A surface made of loops and a short stretch of helix, rich in aspartates and basic side chains with a few nonpolar groups among them, poses a mixed chemical problem. A binder must cover the nonpolar patches while compensating each polar group that it takes out of water. The surface here belongs to a protein annotated as DNA mismatch repair protein MutT, from Candidatus Woesearchaeota, and the binder is an antibody Fv. However plausible, all structures and binding effects described are computed predictions, not measurements.

Target sequence: MKYDNPIPTVDLVIEYEDGIVIIERAGTPKGYALPGGHVDYGESTETAAIREAKEETNLDVSNLKLIGVFSDPLRDSRGHRMSIAYSAKGMGELKRGSDAKTVQVYSLDQIPKLAFDHDDILMRYKQNENH

Starting design: VH: QVQLQQSGPGLVKPSGTLSLTCAVSGASGSSVYLLSWVRQSPGRGLEWIGGIFDNGVTHYSPSLKSRVTMSVDQPKNQFSLHLTSVTAADTAVYYCARFSPDSAYWGQGTLVTVSS VL: DIQLTQSPSSLSVSVGDRVTITCRASQAIFSKLAWYQQKPGKAPKLLLYAADTLQSGVPSRFSGSGSGTDFTLTISSLQPEDFATYYCQHMSSRSFFGGGTKVEIK

Computed backbone of the complex, before any changes:
């Protein structure tokens, strides 16, 4: 008796040293993305965001602010996944996680094209920062 | 490489049912996609009729919802369109299509004429 | 549901002209927009997805821009093979199309 439900994930716009933390993906699809991952059973989305930030970037994050829920069934070519996206402030020493090829900080106007619908997450983030 | 092959009759009597089938072949590595029917009649553009995911979940255009049914036959790698109570206004070229976030594949099209 | 309004409905242009086609969504769709080219008797061909990303094999004279509700397809210097009808599409589980823009020889 299992329902065919989408997988909940989180993605983060991490503000760190005058820029935004971006991951270069090691796996498929290749390219650049926001740090993020699955929400584990028994976690809130906030707890998952903090855990994924630490795992993927080694940063401790605070000041989580909801950017939005990105839930289009076609947003992720790997499967029906929804993203609860946060902005956050990052502290500590930036280091790539084992699943990433690189991790870098970009100024907002120099962020490369992102995978999935992560450019839409950035667009919403920019709109929120202007208000 | 994904290919879509359409089959079904090109002539349907008024008040009858339009029935088309689309066979999907080629690489099936894509994880999520919408299998759709789209039509195009003279004097009109492309009109999305509806879509179905491979688990059978459907979405239909509101203007056609009361007359349209779609289904997927996973063993045969096929999906089908049924449009009931047809009139001359349903005369169009019908396309099957497969939409993904970064790709689109189309069948060749089938002209369906609603006529006595 | 999202309505897409294309303008103009037709253009009369010459080879070498810069062509601009617009698509306006009734609600924000962010970057979830595709552009297609269709020639008579043929199925549509995907040109761009995600508003501004060129499909493989599409010439660089085609470009897209826009976000939210207002989108533009640009052909920087029209070639003879570019006379066609162009459609925008909301890339979604409910994949509605714009009304089309016919680009014809002057």
């Amino acid at each position: 008796m299992k329902y065919d439900n989408p997988i909940p994930t989180v993605d983060l716009v991490i503000e760190y040293e005058d820029g935004i933390v971006i991951i270069e993906r090691a796996g498929t699809p290749k390219g650049y993305a926001l740090p993020g991952g699955h929400v584990d059973y028994g976690e809130s989305t906030e707890t998952a965001a903090i855990r994924e930030a630490k795992e993927e970037t080694n940063l401790d994050v605070s000041n989580l602010k909801l950017i939005g829920v990105f839930s289009d069934p076609l947003r992720d070519s790997r499967g029906h996944r929804m993203s609860i996206a946060y902005s956050a402030k990052g502290m500590g020493e930036l280091k790539r996680g084992s699943d990433a090829k690189t991790v870098q900080v970009y100024s907002l106007d120099q962020i490369p094209k992102l995978a999935f619908d992560h450019d839409d997450i950035l667009m919403r983030y920019k709109q929120n920062e202007n208000h | 490489q994904v290919q879509l092959q359409q089959s079904g009759p090109g002539l349907v009597k008024p008040s009858g049912t339009l029935s088309l089938t689309c066979a999907v072949s080629g690489a099936s590595g894509s994880s999520v996609y919408l299998l759709s029917w789209v039509r195009q009649s003279p004097g009109r553009g492309l009109e999305w009729i509806g879509g179905i995911f491979d688990n059978g979940v459907t979405h239909y255009s509101p203007s056609l919802k009361s007359r349209v049914t779609m289904s997927v036959d996973q063993p045969k790698n096929q999906f089908s369109l049924h449009l009931t109570s047809v009139t001359a206004a349903d005369t169009a070229v019908y396309y099957c299509a497969r939409f993904s976030p970064d790709s689109a594949y189309w069948g060749q099209g089938t002209l369906v004429t609603v006529s006595s | 549901d999202i309505q897409l309004t294309q303008s103009p409905s037709s253009l009369s242009v010459s080879v070498g002209d810069r062509v601009t086609i617009t698509c306006r969504a009734s609600q924000a769709i962010f970057s979830k927009l595709a552009w297609y080219q269709q020639k008579p008797g043929k199925a549509p061909k995907l040109l761009l997805y995600a508003a501004d990303t060129l499909q493989s094999g599409v010439p660089s004279r085609f470009s897209g821009s826009g976000s939210g509700t207002d989108f533009t397809l640009t052909i920087s210097s029209l070639q003879p093979e570019d006379f066609a009808t162009y459609y925008c599409q909301h890339m979604s589980s409910r994949s509605f199309f714009g009304g089309g823009t016919k680009v014809e020889i002057k």

Numbering is sequential along each chain and follows no antibody scheme. Binder residues are marked VH or VL, and unmarked residues belong to the target. Each trial is compared with the working design, the best one up to that point.

Trial 1 combines VH S31A and VH N55Y. VH Ser31, in CDR-H1, hydrogen bonds to the backbone of Ser77 and Arg78, and VH Asn55, in CDR-H2, to Asp4. Upon these mutations, the complex is predicted to form less readily, and both are dropped. No reliable pose emerges. Losing either polar side chain could be responsible.

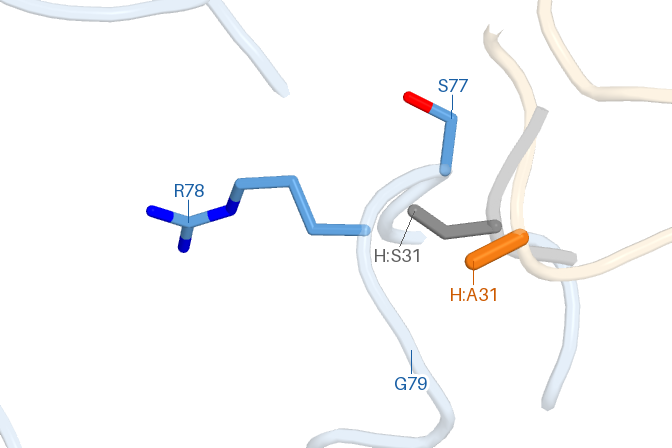
VH S31A beside Ser77, Arg78 and Gly79, with the old side chain gray, the new one orange and target residues blue. Here and below, any dashes link polar atoms that lie close in one sampled model; the text follows the consensus of the predictions, so the two can differ.

Trial 2 pairs VH N55R, at the partner of Asp4, with VL M91N, at a CDR-L3 residue that grazes Asp72. Carrying both, the binder forms a modelled interaction that roughly matches that of the working design, which stands. The arginine packs against Asp4 in a salt bridge, and the asparagine brushes Leu74. The charge pair may be worth little more than the hydrogen bond, or the mutations may offset each other.

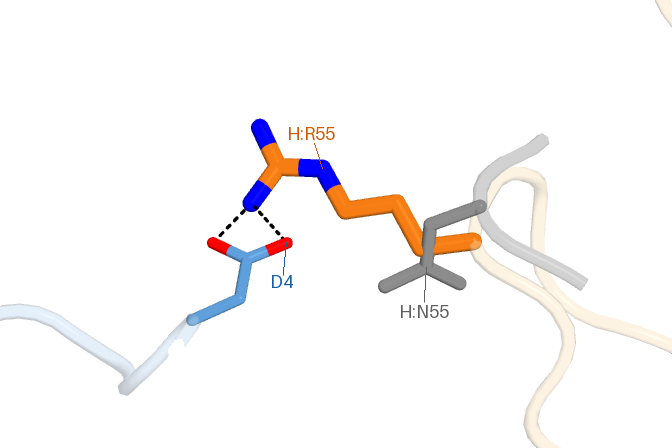
VH N55R beside Asp4.

Trial 3 makes VL S31G in CDR-L1, where the serine hydrogen bonds to Asp120 through both backbone and side chain. As for this mutation, the binder is expected to bind about as well as before, and the serine stays. The backbone bond survives, and VH Val32 gains contact with Leu74. The hydroxyl therefore appears dispensable.

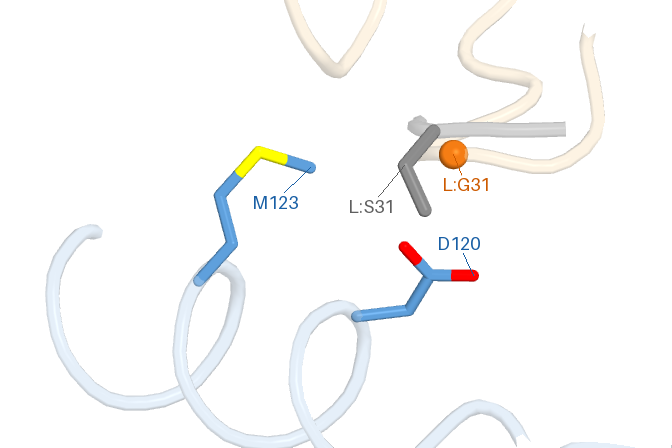
VL S31G beside Asp120 and Met123.

Trial 4 makes VL A50Q in CDR-L2, where the alanine only just reaches Lys113. Against the working design, this is predicted to leave binding essentially unchanged, and it is not kept. The glutamine skims Lys113 and Phe116, apparently without finding a partner for its amide.

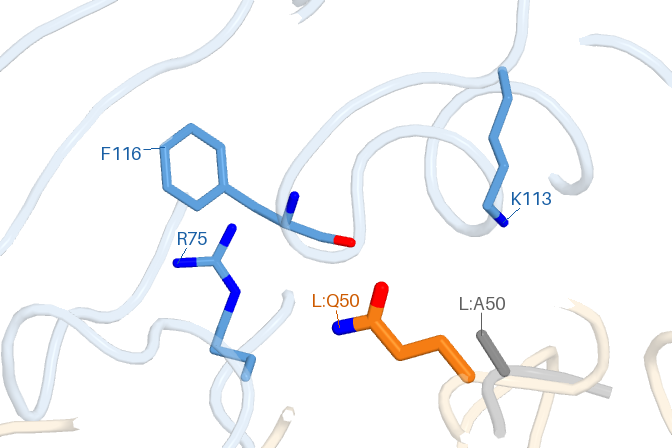
VL A50Q beside Arg75, Lys113 and Phe116.

Trial 5 combines VH L34K in CDR-H1 with VL D52M in CDR-L2. The leucine lightly touches Leu74, and the aspartate forms a salt bridge with Lys113. Carrying these mutations, the binder is expected to attach far less firmly, and neither is kept. It cannot be placed with confidence. Methionine cannot preserve the charge pair, and lysine may bring a charge into nonpolar surroundings, but these possible costs are not separated.

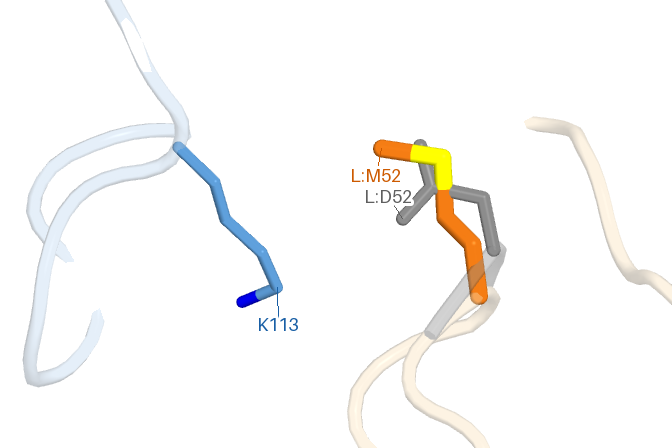
VL D52M beside Lys113.

Trial 6 makes VL S31E, again replacing the serine bonded to Asp120. Compared with the working design, predicted binding is weaker, and the mutation is dropped. The pose is uncertain, but repulsion between the new carboxylate and Asp119 and Asp120 is a reasonable inference.

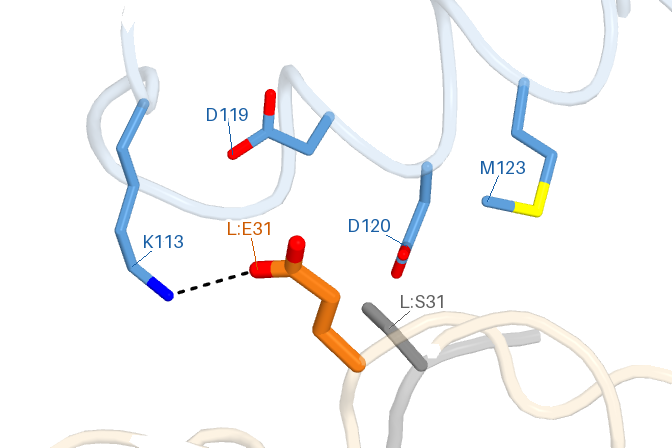
VL S31E beside Lys113, Asp119, Asp120 and Met123.

Trial 7 replaces the same partner of Asp120 through VL S31I. Upon this mutation, the modelled complex forms less readily, so the serine again stays. No dependable structure is available. A side chain that branches right next to the main chain may disturb the backbone hydrogen bond that glycine preserves.

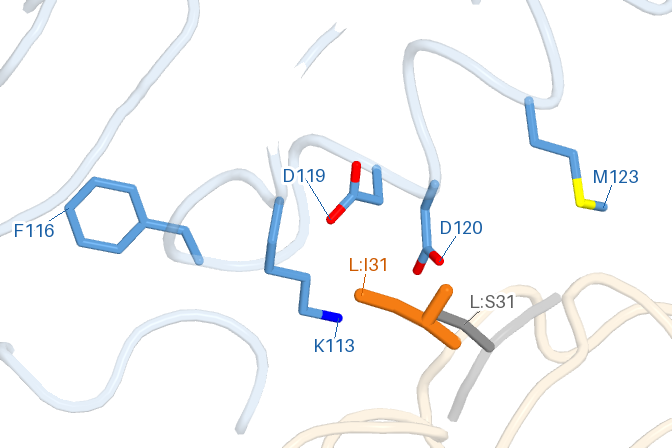
VL S31I beside Lys113, Phe116, Asp119, Asp120 and Met123.

Trial 8 makes VH V32N in CDR-H1, where the valine rests against Ser77 and Gly79. Carrying it, the binder forms an interaction predicted to be stronger, and this variant becomes the working design. The asparagine keeps that packing, hydrogen bonds to the backbone of Pro73, Asp76 and Gly79, and makes a main-chain bond with Ser77. Elsewhere, VL Lys32 gains a salt bridge with Asp117, while the VH Ser31 side chain loses its bond to Ser77. An amide both donates and accepts hydrogen bonds, so it probably satisfies loop backbone groups that valine can only cover.

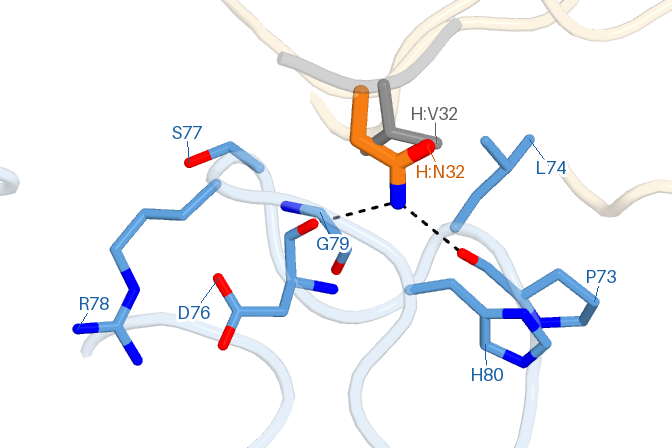
VH V32N beside Pro73, Leu74 and the loop from Asp76 to His80.

Trial 9 combines VH N32I with VL S92V. The asparagine holds the loop backbone as just described, and the CDR-L3 serine hydrogen bonds to Asp72. As for this pair, the binder ends up with far worse predicted binding, and both are discarded. No trustworthy pose results. Neither new side chain can hydrogen bond, which likely matters, although the share of each is unknown.

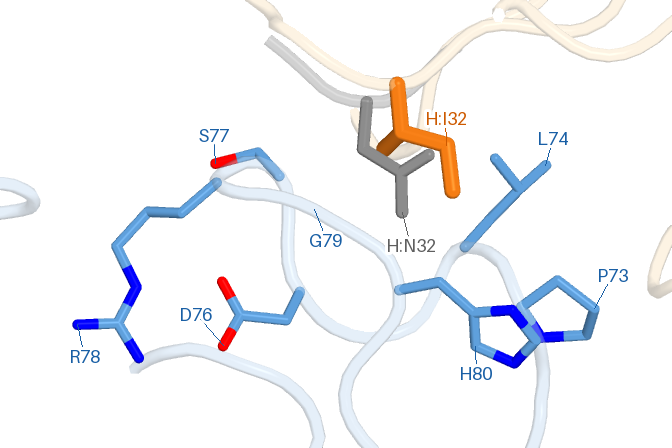
VH N32I beside Pro73, Leu74 and the loop from Asp76 to His80.

Trial 10 combines VH P101K with VL S31Y. The CDR-H3 proline lies against Leu74, and the serine bonds to Asp120. Against the working design, the pair is predicted to give a better binder, and both are carried forward. The lysine lies along Arg75, Ser77 and Phe116 and hydrogen bonds to the Phe116 backbone. The tyrosine keeps the backbone bond to Asp120 while spreading over Asp119, Asp120 and Met123, so bulk as such seems acceptable there. Wider coverage probably explains the gain, but neither mutation can be credited alone.

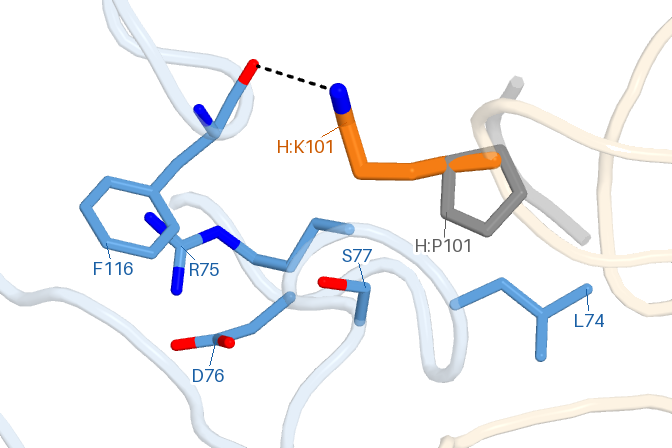
VH P101K beside Leu74, Arg75, Asp76, Ser77 and Phe116.

Trial 11 makes VL S93Q in CDR-L3, where the serine sits against Pro73. Carrying it, the binder is expected to attach more firmly, and the mutation joins the working design. The glutamine also sits against Pro73, and VH Lys101 loses contact with Arg75. These contacts do not explain the gain.

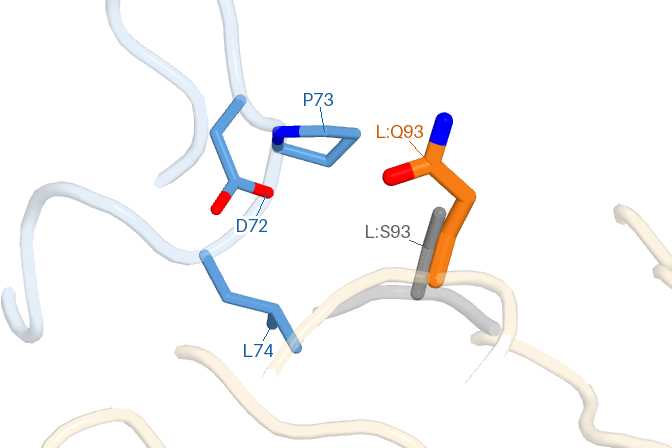
VL S93Q beside Asp72, Pro73 and Leu74.

Trial 12 makes VH F53V in CDR-H2, where the phenylalanine covers Pro73 and Leu74. Relative to the working design, computed binding is far weaker, and the phenylalanine stays. The variant has no reliable pose of its own. Valine is probably too short to cover this nonpolar patch as the ring does.

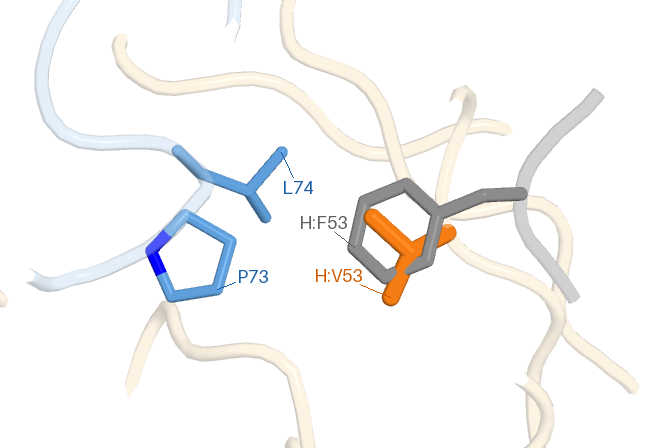
VH F53V, laid onto the earlier design's pose, beside Pro73 and Leu74.

Trial 13 pairs VH F53Y, at the same ring over Pro73 and Leu74, with VL S92M, at a serine that now only grazes Asp72 and Leu74. Upon these mutations, the complex is predicted to form less readily, and the pair is dropped. The tyrosine makes only faint contact with Pro73 and Leu74, while the methionine packs against Asp72. VH Lys101 regains Arg75 but loses its bond to Phe116. The added hydroxyl may displace the ring, though it is not tested alone.

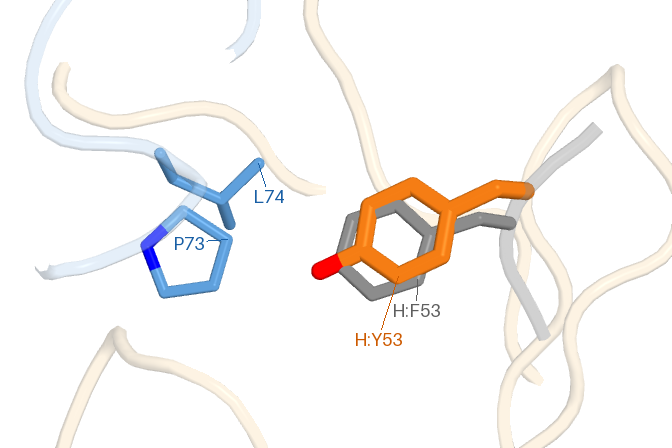
VH F53Y beside Pro73 and Leu74.

Trial 14 makes VL Q93G, removing the side chain that lies on Pro73. Carrying it, the binder forms a modelled interaction far weaker than that of the working design, so the glutamine stays. Glycine scarcely reaches Asp72, Pro73 and Leu74. VH Phe53 loses Leu74, and VH Asn55 and VH Lys101 lose their hydrogen bonds to Asp4 and Phe116. New contacts of VH Lys101 with Arg75, VL Phe30 with Phe70 and VL Ser92 with Asp72 evidently do not compensate. Lost packing and a more flexible CDR-L3 may shift the whole interface.

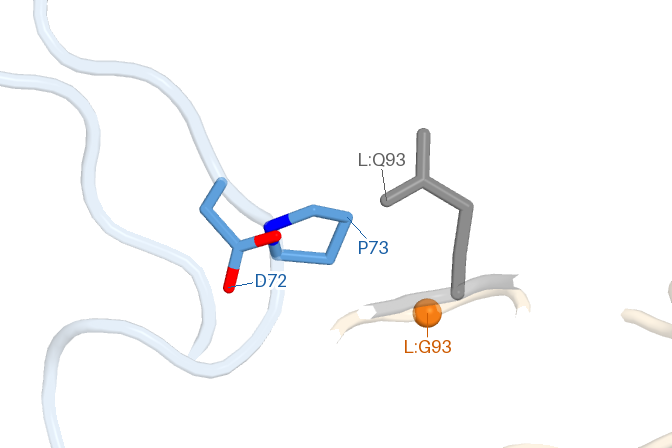
VL Q93G beside Asp72 and Pro73.

Trial 15 makes VH S31D, at a serine whose side chain bonds to the backbone of Ser77 and Arg78 in the working design. As for this mutation, predicted binding ends up about as before, and it is not adopted. Only the main-chain bond to Ser77 remains at this position, and VL Thr53 loses its hydrogen bond to Lys113. The serine's side-chain bonds thus seem not to be essential.

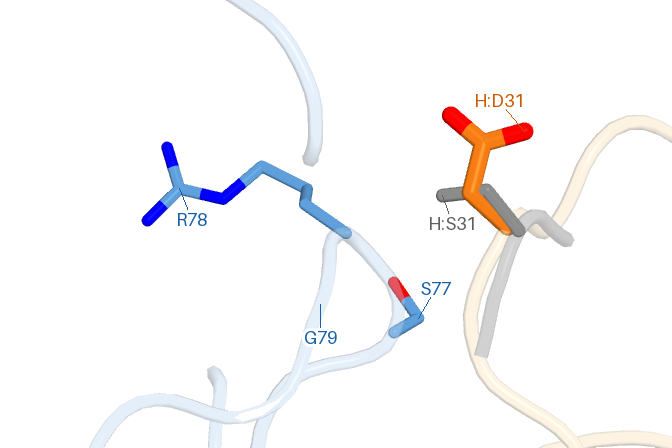
VH S31D beside Ser77, Arg78 and Gly79.

Trial 16 combines VL F30L with VL S92M. The CDR-L1 phenylalanine lies against Asp120 and Met123, and the serine brushes Asp72 and Leu74. Against the working design, the pair is predicted to make a better binder, and both are kept. Leucine retains the ring's partners, and methionine packs against Asp72. VL Lys32 gains a salt bridge with Asp72 and VH Asn32 reaches Leu74, while VH Lys101 loses its bond to Phe116. A closer fit around Asp72 may underlie the gain, but neither mutation is isolated. Since VL S92M is tolerated here, VH F53Y is the likelier liability in trial 13.

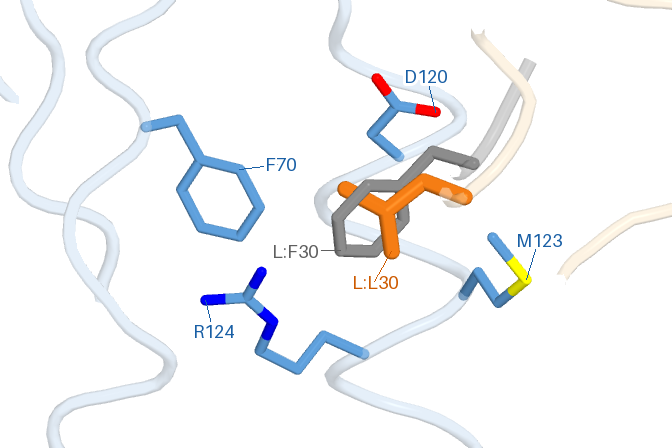
VL F30L beside Phe70, Asp120, Met123 and Arg124.

Trial 17 combines VH N32R with VH F53V, replacing the amide bonded to the loop backbone and the ring over Pro73 and Leu74. Carrying both, the binder is expected to attach far less firmly, and neither is kept. Its placement is uncertain. VH F53V is already very costly alone in trial 12, so the effect of arginine is unresolved, although it seems too long to reproduce the asparagine's bonds.

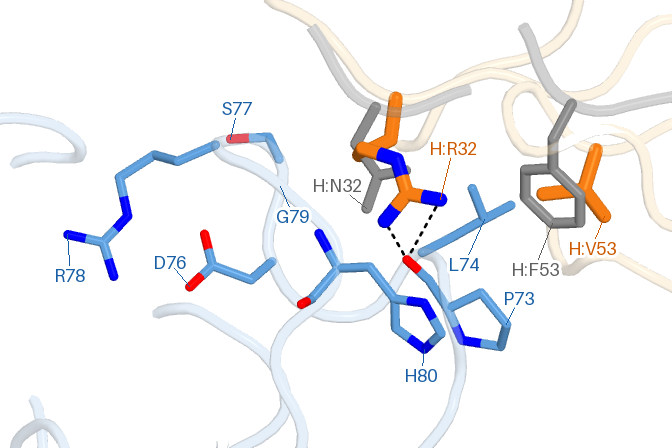
VH N32R and VH F53V beside Pro73, Leu74 and the loop from Asp76 to His80.

The best design overall is that of trial 16, carrying VH V32N and P101K with VL F30L, S31Y, S92M and S93Q. It is predicted to bind far better than the starting design, and its interface is modelled with confidence.

Final design: VH: QVQLQQSGPGLVKPSGTLSLTCAVSGASGSSNYLLSWVRQSPGRGLEWIGGIFDNGVTHYSPSLKSRVTMSVDQPKNQFSLHLTSVTAADTAVYYCARFSKDSAYWGQGTLVTVSS VL: DIQLTQSPSSLSVSVGDRVTITCRASQAILYKLAWYQQKPGKAPKLLLYAADTLQSGVPSRFSGSGSGTDFTLTISSLQPEDFATYYCQHMMQRSFFGGGTKVEIK

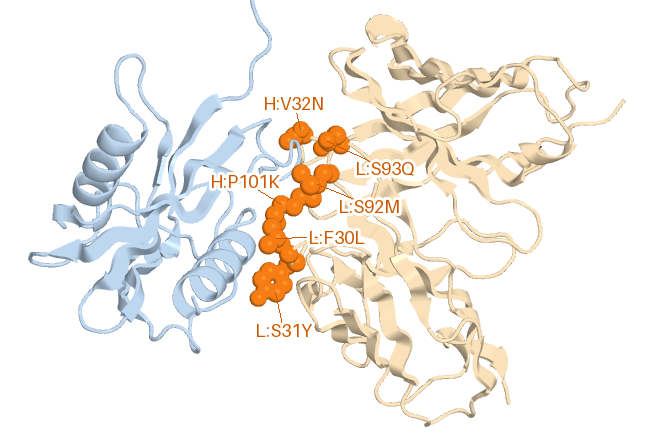
The whole final complex, with the target pale blue, the binder pale orange and side chains that differ from the start as orange spheres.

On the target loop from Asp72 to Gly79, the predictions favor a compact amide at VH 32 to bond with the backbone, and phenylalanine at VH 53 to cover Pro73 and Leu74. They also favor glutamine over serine or glycine at VL 93, although it is not among the main contacts of the final model. VL Met91 and VL Met92 add packing on Leu74 and Asp72, and VH Lys101 spans Arg75 and Phe116.

At the helix bearing Asp120 and Met123, the favored arrangement is leucine at VL 30 and tyrosine at VL 31 with its backbone bond intact, though these, like VH Lys101 and VL Met92, are supported only by paired mutations. Charged target residues keep complementary partners: VL Lys32 for Asp72 and Asp120, VL Asp52 for Lys113, and the polar VH Asn55 for Asp4. VH 31 and VL 50 show some latitude.

The predictions argue against valine at VH 53, glycine at VL 93, and glutamate or isoleucine at VL 31. Less directly, they disfavor tyrosine at VH 53, replacing the amide at VH 32, and giving up the charge at VL 52.